# Editing a minibinder against a DUF7716 protein

The target, a DUF7716 domain-containing protein from Gilliamella apicola (possibly one domain of it): MFVDSDFDDTKKCIESANYYLSETTEEDDDMEEQEDKYLAWLKYATFLAIIDNKLEHHPNASEDDLIEAVIYYLEEDDFLD

The starting binder, 80 residues long: SILMIKNLFKIVFKLFRKLREAAKNGNLTRRTLASIFKEVAEEVRDQFDDDDDEDEAEEFLALLKDIIEEYYEAVQKKKQ

This is the structural model for those sequences.
Amino acid sequence: MFVDSDFDDTKKCIESANYYLSETTEEDDDMEEQEDKYLAWLKYATFLAIIDNKLEHHPNASEDDLIEAVIYYLEEDDFLD
Amino acid sequence: SILMIKNLFKIVFKLFRKLREAAKNGNLTRRTLASIFKEVAEEVRDQFDDDDDEDEAEEFLALLKDIIEEYYEAVQKKKQ
């Protein structure tokens, strides 16, 4: 999954960014070549798993708690329960 | 083609919260899944309200249907 090149791992960006999902390896390669426009970010499946894991452990987790779990994964390469 | 999705986080959050609430209440049925999908689909289609984006909206909705199906099967497997 890709994001705009000015993206950072902040709550504001994660909450409201443009997310780009490619269908083919050729599309992925084309986007990776445009490093002035796009940044490679989390895989779509990984992003979903982070949210699902947090809600499994804390069903009443807030939006901020979910964003914290995403940021934790980006920093630690692990789920925040 | 490349799907550009704004508000992906909010859509995914809404979907998983609704799925988990239904499962917690013992109400994760095919009928409830269709209702959850309908609500999420209305929000997705609002983001793709341009005629050029209609096929992209349906592609993203197909991905969301796959998520819903996997979630339902996982919950049913836990009950067995």

The site had two adjoining parts. A short binder strand paired with a target strand through backbone hydrogen bonds to Y19 and L21. The binder's first helix lay against a hydrophobic patch formed by target F47, L48, I51, L55, L66 and I67, bordered by acidic D52, E56 and E63. All structures and outcomes here were computed, and none was confirmed by experiment. Each variant of the binder was compared with the baseline, the best design up to that point.

## The first helix and its neighboring strand

The first variant combined N7H, V12I and K79L. Binder N7 grazed target E15 and A17, V12 rested against target F47, L48 and I51, and K79 had no lasting contact. The edits were predicted to favor complex formation and entered the baseline. H7 only brushed target A17, L79 made no stable contact, and I12 kept valine's partners. Isoleucine's extra carbon may have filled the patch better, though no edit was isolated.

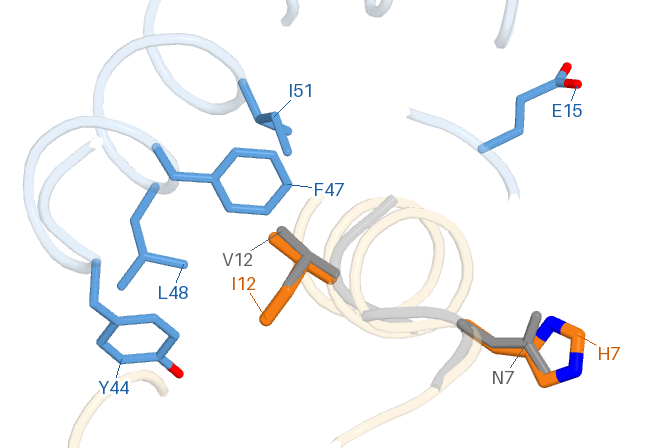
V12I and N7H near target E15, F47, L48 and I51, with old side chains gray, new ones orange and target residues blue. Dashes in these pictures mark polar contacts in a single prediction; the text counts only contacts that most of the models share.

Next came L3I, R20V and E59L. Binder L3 paired with and leaned on target L21, R20 formed a salt bridge to target D52 and touched L55 and E56, and E59 sat near the like-charged target E23. The predicted effect on binding was negligible, and the baseline stayed. I3 kept the backbone pairing, V20 touched only target L55, and L59 grazed target E23. Relief of charge repulsion may have offset the lost salt bridge.

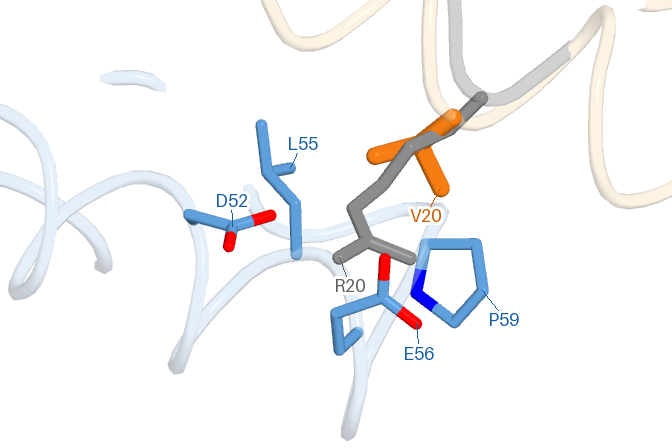
R20V beside target D52, L55, E56 and P59.

I5V shortened a strand residue that paired with target Y19 and packed against L21. Incorporating it was not expected to alter affinity, and it was not kept. V5 lost the side-chain contact but held the backbone bond, which perhaps mattered more.

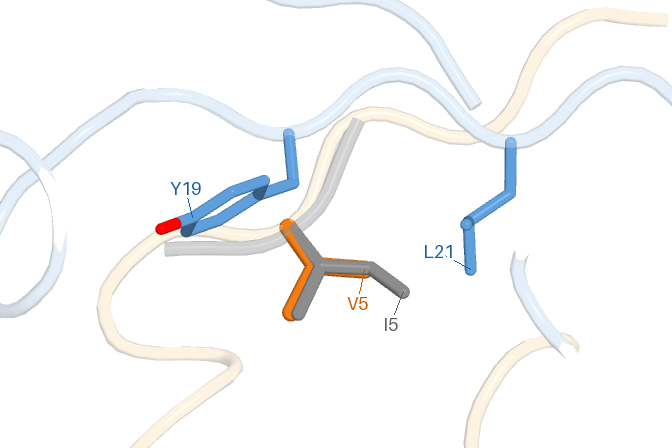
I5V beside target Y19 and L21.

I2Y and F9V came together. Binder I2 lay against target Y20, E27 and M31, while F9 reached target F47, I51, E63, L66 and I67. In the model, the pair left complex formation about the same and was set aside. Y2 gained a hydrogen bond to target Y38, and V9 touched target I14, Y19 and F47, while binder F13 picked up target I51 and I67. These gains may have compensated for the missing ring.

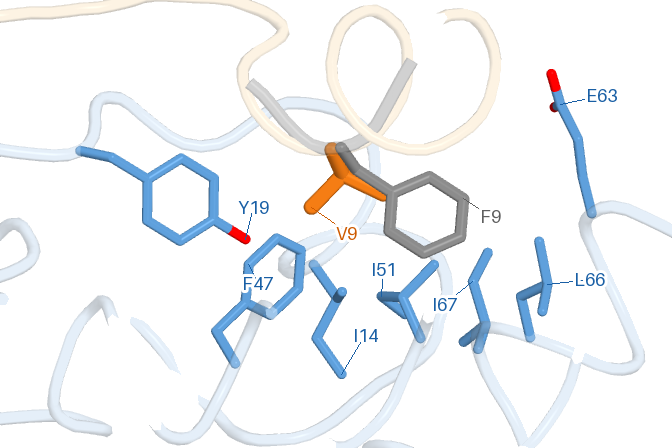
F9V among target I14, Y19, F47, I51 and I67.

## Around target L21 and the binder's N-terminus

L3W put a large ring where leucine had paired with and packed against target L21. The prediction for binding was unfavorable, so leucine stayed. W3 kept those contacts and added target E23, but binder I2 lost target Y20. The bulk may have disturbed the neighboring packing.

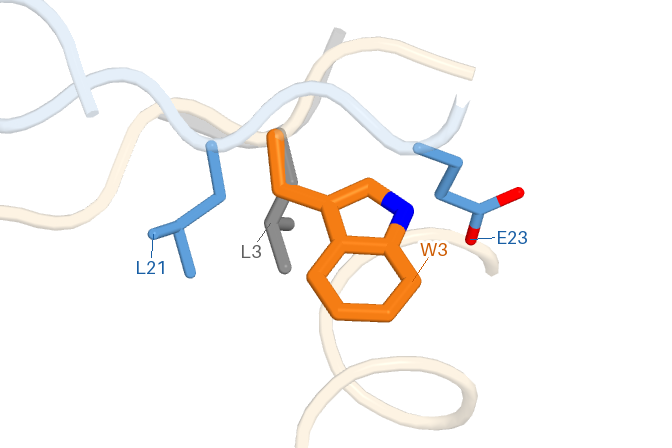
L3W beside target L21 and E23.

L63M changed a residue of the binder's third helix that only skimmed target L21 and Y44. Predicted affinity hardly moved, and the edit was dropped. M63 settled against both residues, but binder L3 lost its packing on target L21, suggesting that one contact had been traded for another.

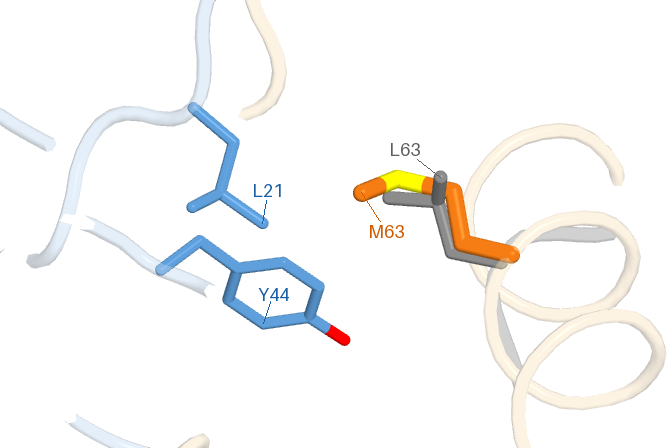
L63M beside target L21 and Y44.

I2V trimmed the side chain lying on target Y20, E27 and M31. It was predicted to leave complex formation unaffected, and the baseline stood. V2 retained those partners and added target S22, while binder S1 lost a hydrogen bond to target E23. The smaller branched residue apparently sufficed.

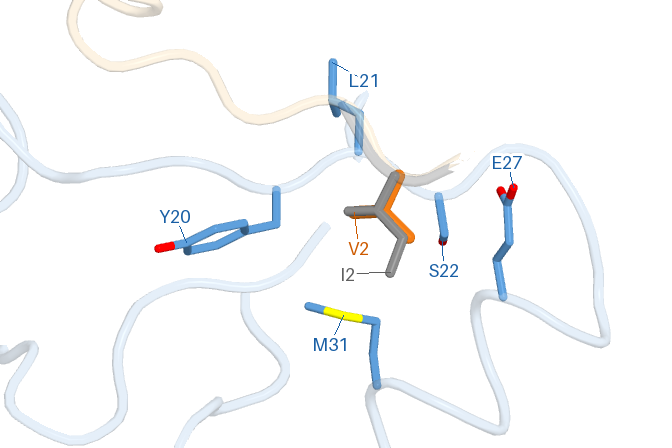
I2V among target Y20, S22, E27 and M31.

S1H replaced the terminal serine, which made backbone hydrogen bonds with target E23 and E27. There was essentially no computed effect on binding, so serine remained. H1 kept the bond to target E27, which plausibly depended little on the side chain.

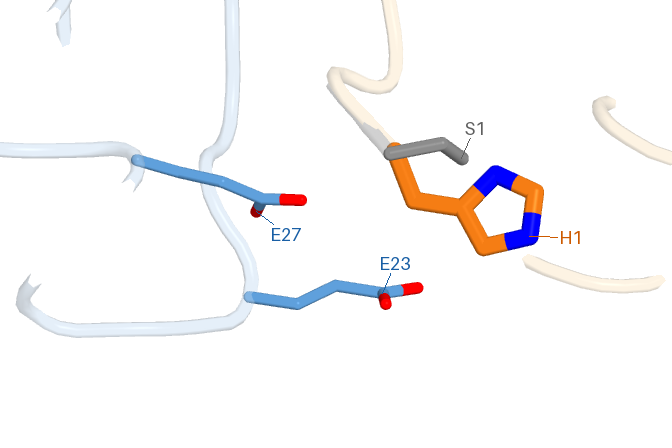
S1H beside target E23 and E27.

## The hydrophobic patch and its edges

Another variant joined S1K, F9W and R17Y. Binder S1 bonded to target E23 and E27, F9 sat in the hydrophobic patch, and R17 hydrogen-bonded to the backbone of target P59 and A61. Incorporating these edits was predicted to reduce affinity sharply, and none was kept. W9 reached target I14, Y19 and V70 and formed new hydrogen bonds, but left target I51 and E63. K1 lost target E23, and Y17 lost target P59. The larger rings may have fitted poorly, although the contacts did not explain so large a drop.

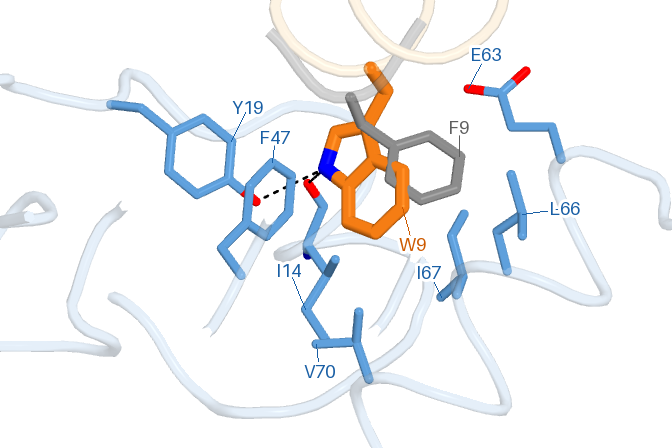
F9W among target I14, Y19, F47, L66, I67 and V70.

F13V removed a first-helix ring that lay against target E63 and L66. This edit likely favored complex formation, according to the prediction, and it joined the baseline. V13 touched target I51 and L66. Binder F9 gained target E15 and binder R17 gained target L55, though I12 and F16 of the binder gave up some packing. A compact side chain may have let the helix seat better, without pressing a ring against an acidic residue.

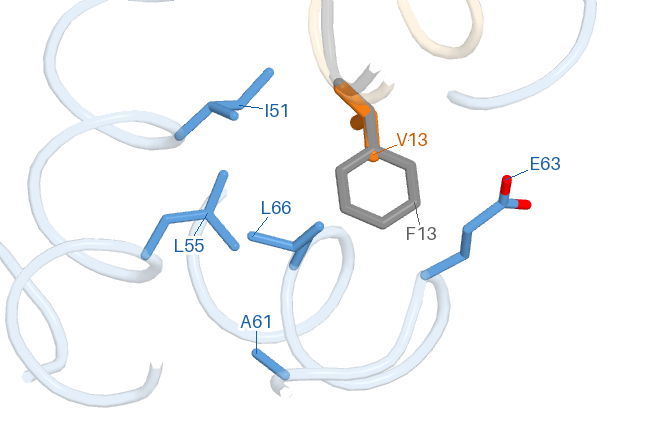
F13V among target I51, L55, E63 and L66.

M4L, K6E and I12V followed. Binder M4 touched target N18 and Y20, K6 touched target N18, and I12 touched target L48 and I51. The modelled effect on binding was unfavorable, and the baseline held. L4 and V12 kept the same partners, whereas E6 only grazed target A17 and N18. Added negative charge near an acidic target could have been responsible, as could looser hydrophobic packing.

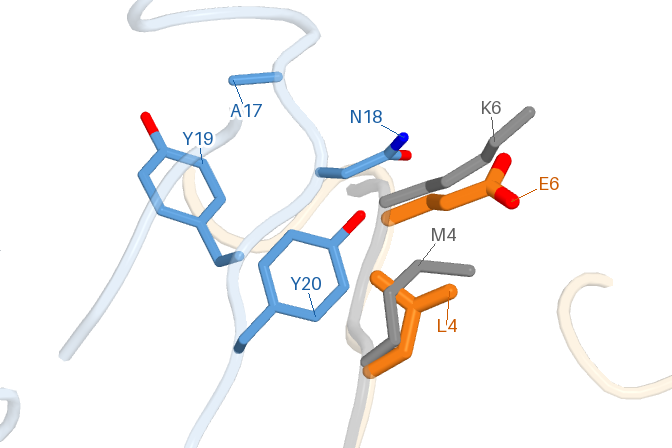
M4L and K6E beside target A17, N18, Y19 and Y20.

I12M was paired with R17I. Binder I12 rested on target L48 and I51, while R17 lay along target L55 and bonded to the backbone of A61. Together the edits greatly reduced predicted affinity and were discarded. M12 exchanged target I51 for F47, I17 scarcely reached target L55, and binder F9 lost target E15 and I51. Isoleucine may have been too short at position 17, but its effect could not be separated from methionine's.

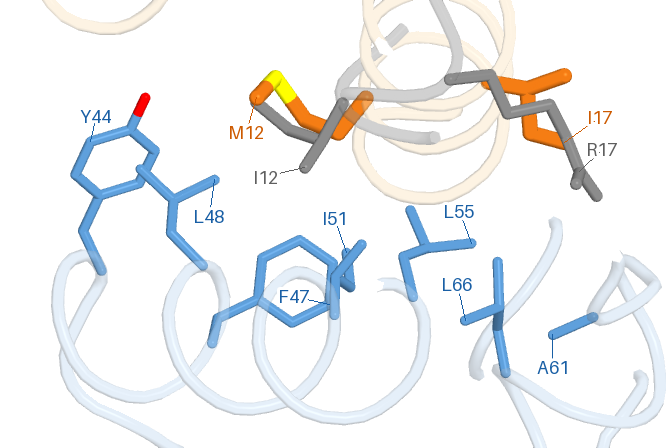
I12M and R17I among target F47, L48, I51, L55 and A61.

R17M and K24V changed that same arginine, with its contacts to target L55 and A61, and a lysine farther along the helix that had no regular partner. The pair was predicted to favor complex formation and was carried forward. M17 packed against target L55 and L66, while V24 and binder R20 both met target P59. Flexible methionine may have reached a surface that isoleucine could not, and valine may have extended the hydrophobic face. Neither was tested alone.

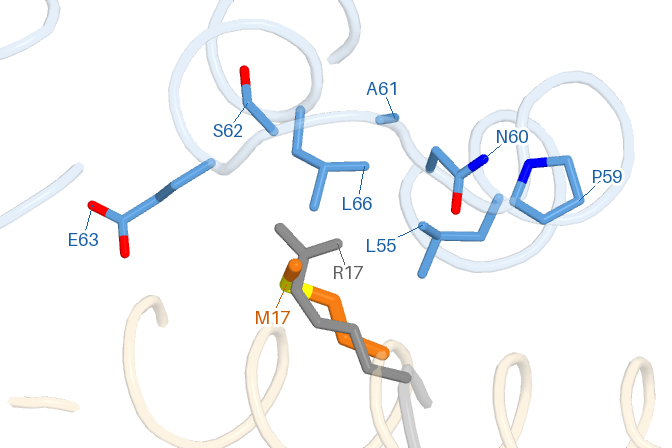
R17M among target L55, P59, A61 and L66.

## The strand pairing and the start of the helix

I5F, L8Y and I12L were made together. Binder I5 paired with target Y19 and touched L21, L8 nestled against target M1, Y19 and F47, and I12 lay on target F47 and L48. The predicted effect on binding was strongly unfavorable, leaving the baseline unchanged. The binder could no longer be placed reliably, so no new contacts could be read. The added rings may have crowded the junction of strand and helix.

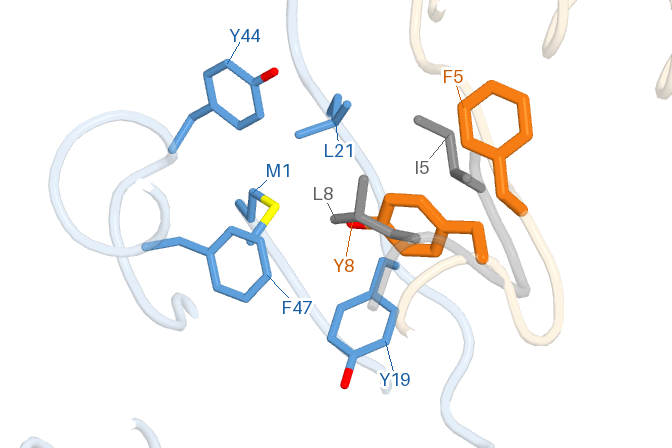
I5F and L8Y near target M1, Y19, L21 and F47.

I5S, L8P and V13H altered the same I5 and L8, which sat around target Y19, along with the valine touching target L66. Incorporating them was expected to reduce affinity severely, and they were rejected. The model found no dependable arrangement of the complex. Serine and histidine brought polarity to hydrophobic positions, and proline lacks the backbone NH that helices use for hydrogen bonding, so any of them could have contributed.

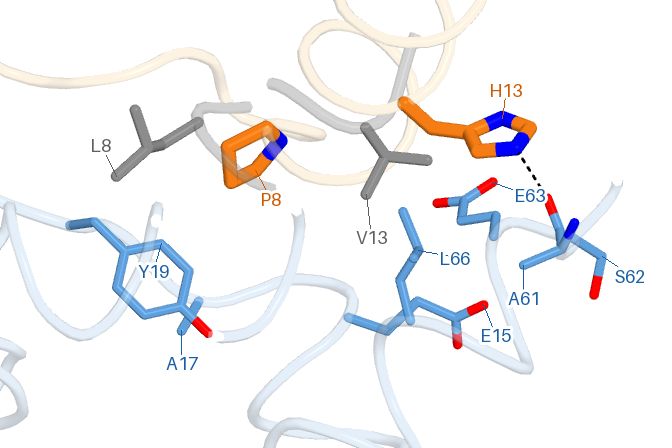
V13H and L8P near target A17, Y19, E63 and L66.

L3I was then made alone, at the leucine whose backbone paired with target L21. It was predicted to disfavor complex formation and was not adopted. The pairing survived, but binder F9, R20 and V24 lost their packing on target E15, L55 and P59, respectively. Branching close to the backbone may have shifted the binder. The earlier neutral variant had also contained L3I, so its cost may have been masked there or depended on the baseline.

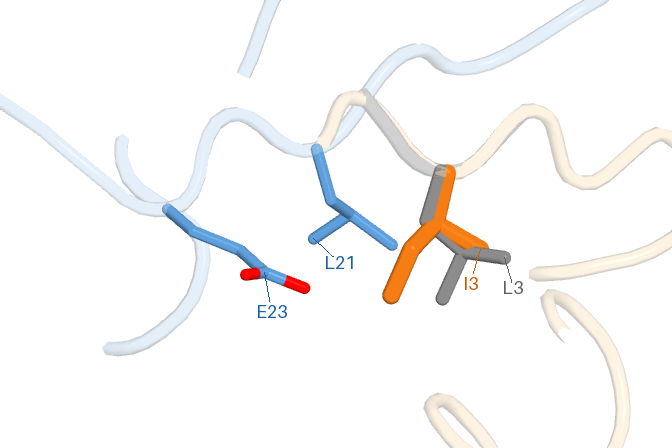
L3I beside target L21 and E23.

## The interface as a whole

The best design carried N7H, V12I, F13V, R17M, K24V and K79L. It was predicted to bind far better than the start, with a confidently modelled interface.

Its sequence: SILMIKHLFKIIVKLFMKLREAAVNGNLTRRTLASIFKEVAEEVRDQFDDDDDEDEAEEFLALLKDIIEEYYEAVQKKLQ

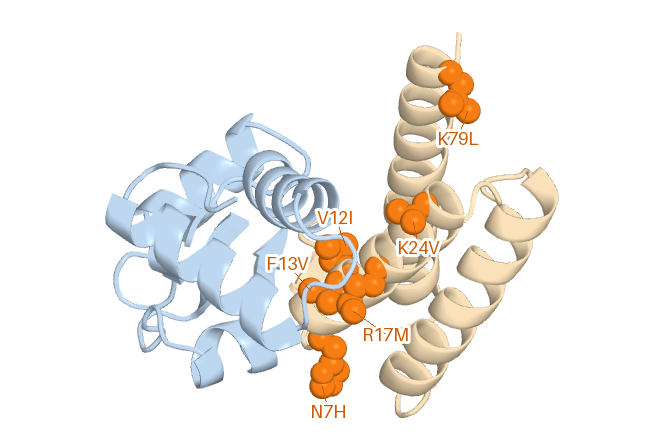
The final complex, with the target pale blue, the binder pale orange and side chains that differ from the start shown as orange spheres.

The predictions favored a binder strand whose backbone at positions 3 and 5 paired with target L21 and Y19. Leucine did best at 3, while isoleucine or valine served at 2 and 5.

Along the first helix, they favored a continuous hydrophobic face: L8 and I12 against target F47, aromatic F9 and F16 on the central patch, and compact V13 by target L66. Valine at 9 was also tolerated alongside I2Y. Flexible M17 and small V24, introduced together, extended that face over target L55 and P59. At the acidic border, the best design had positive side chains, with binder R20 and K78 forming salt bridges to target D52 and E56, although R20 had been replaceable in one combination.

The predictions argued directly against tryptophan or isoleucine at binder position 3. Less specifically, because the edits came in groups, they argued against combinations that put larger rings at 5, 8 or 9, polar residues at 5 and 13, proline at 8, an acid at 6, or isoleucine or tyrosine at 17, and against those that replaced I12.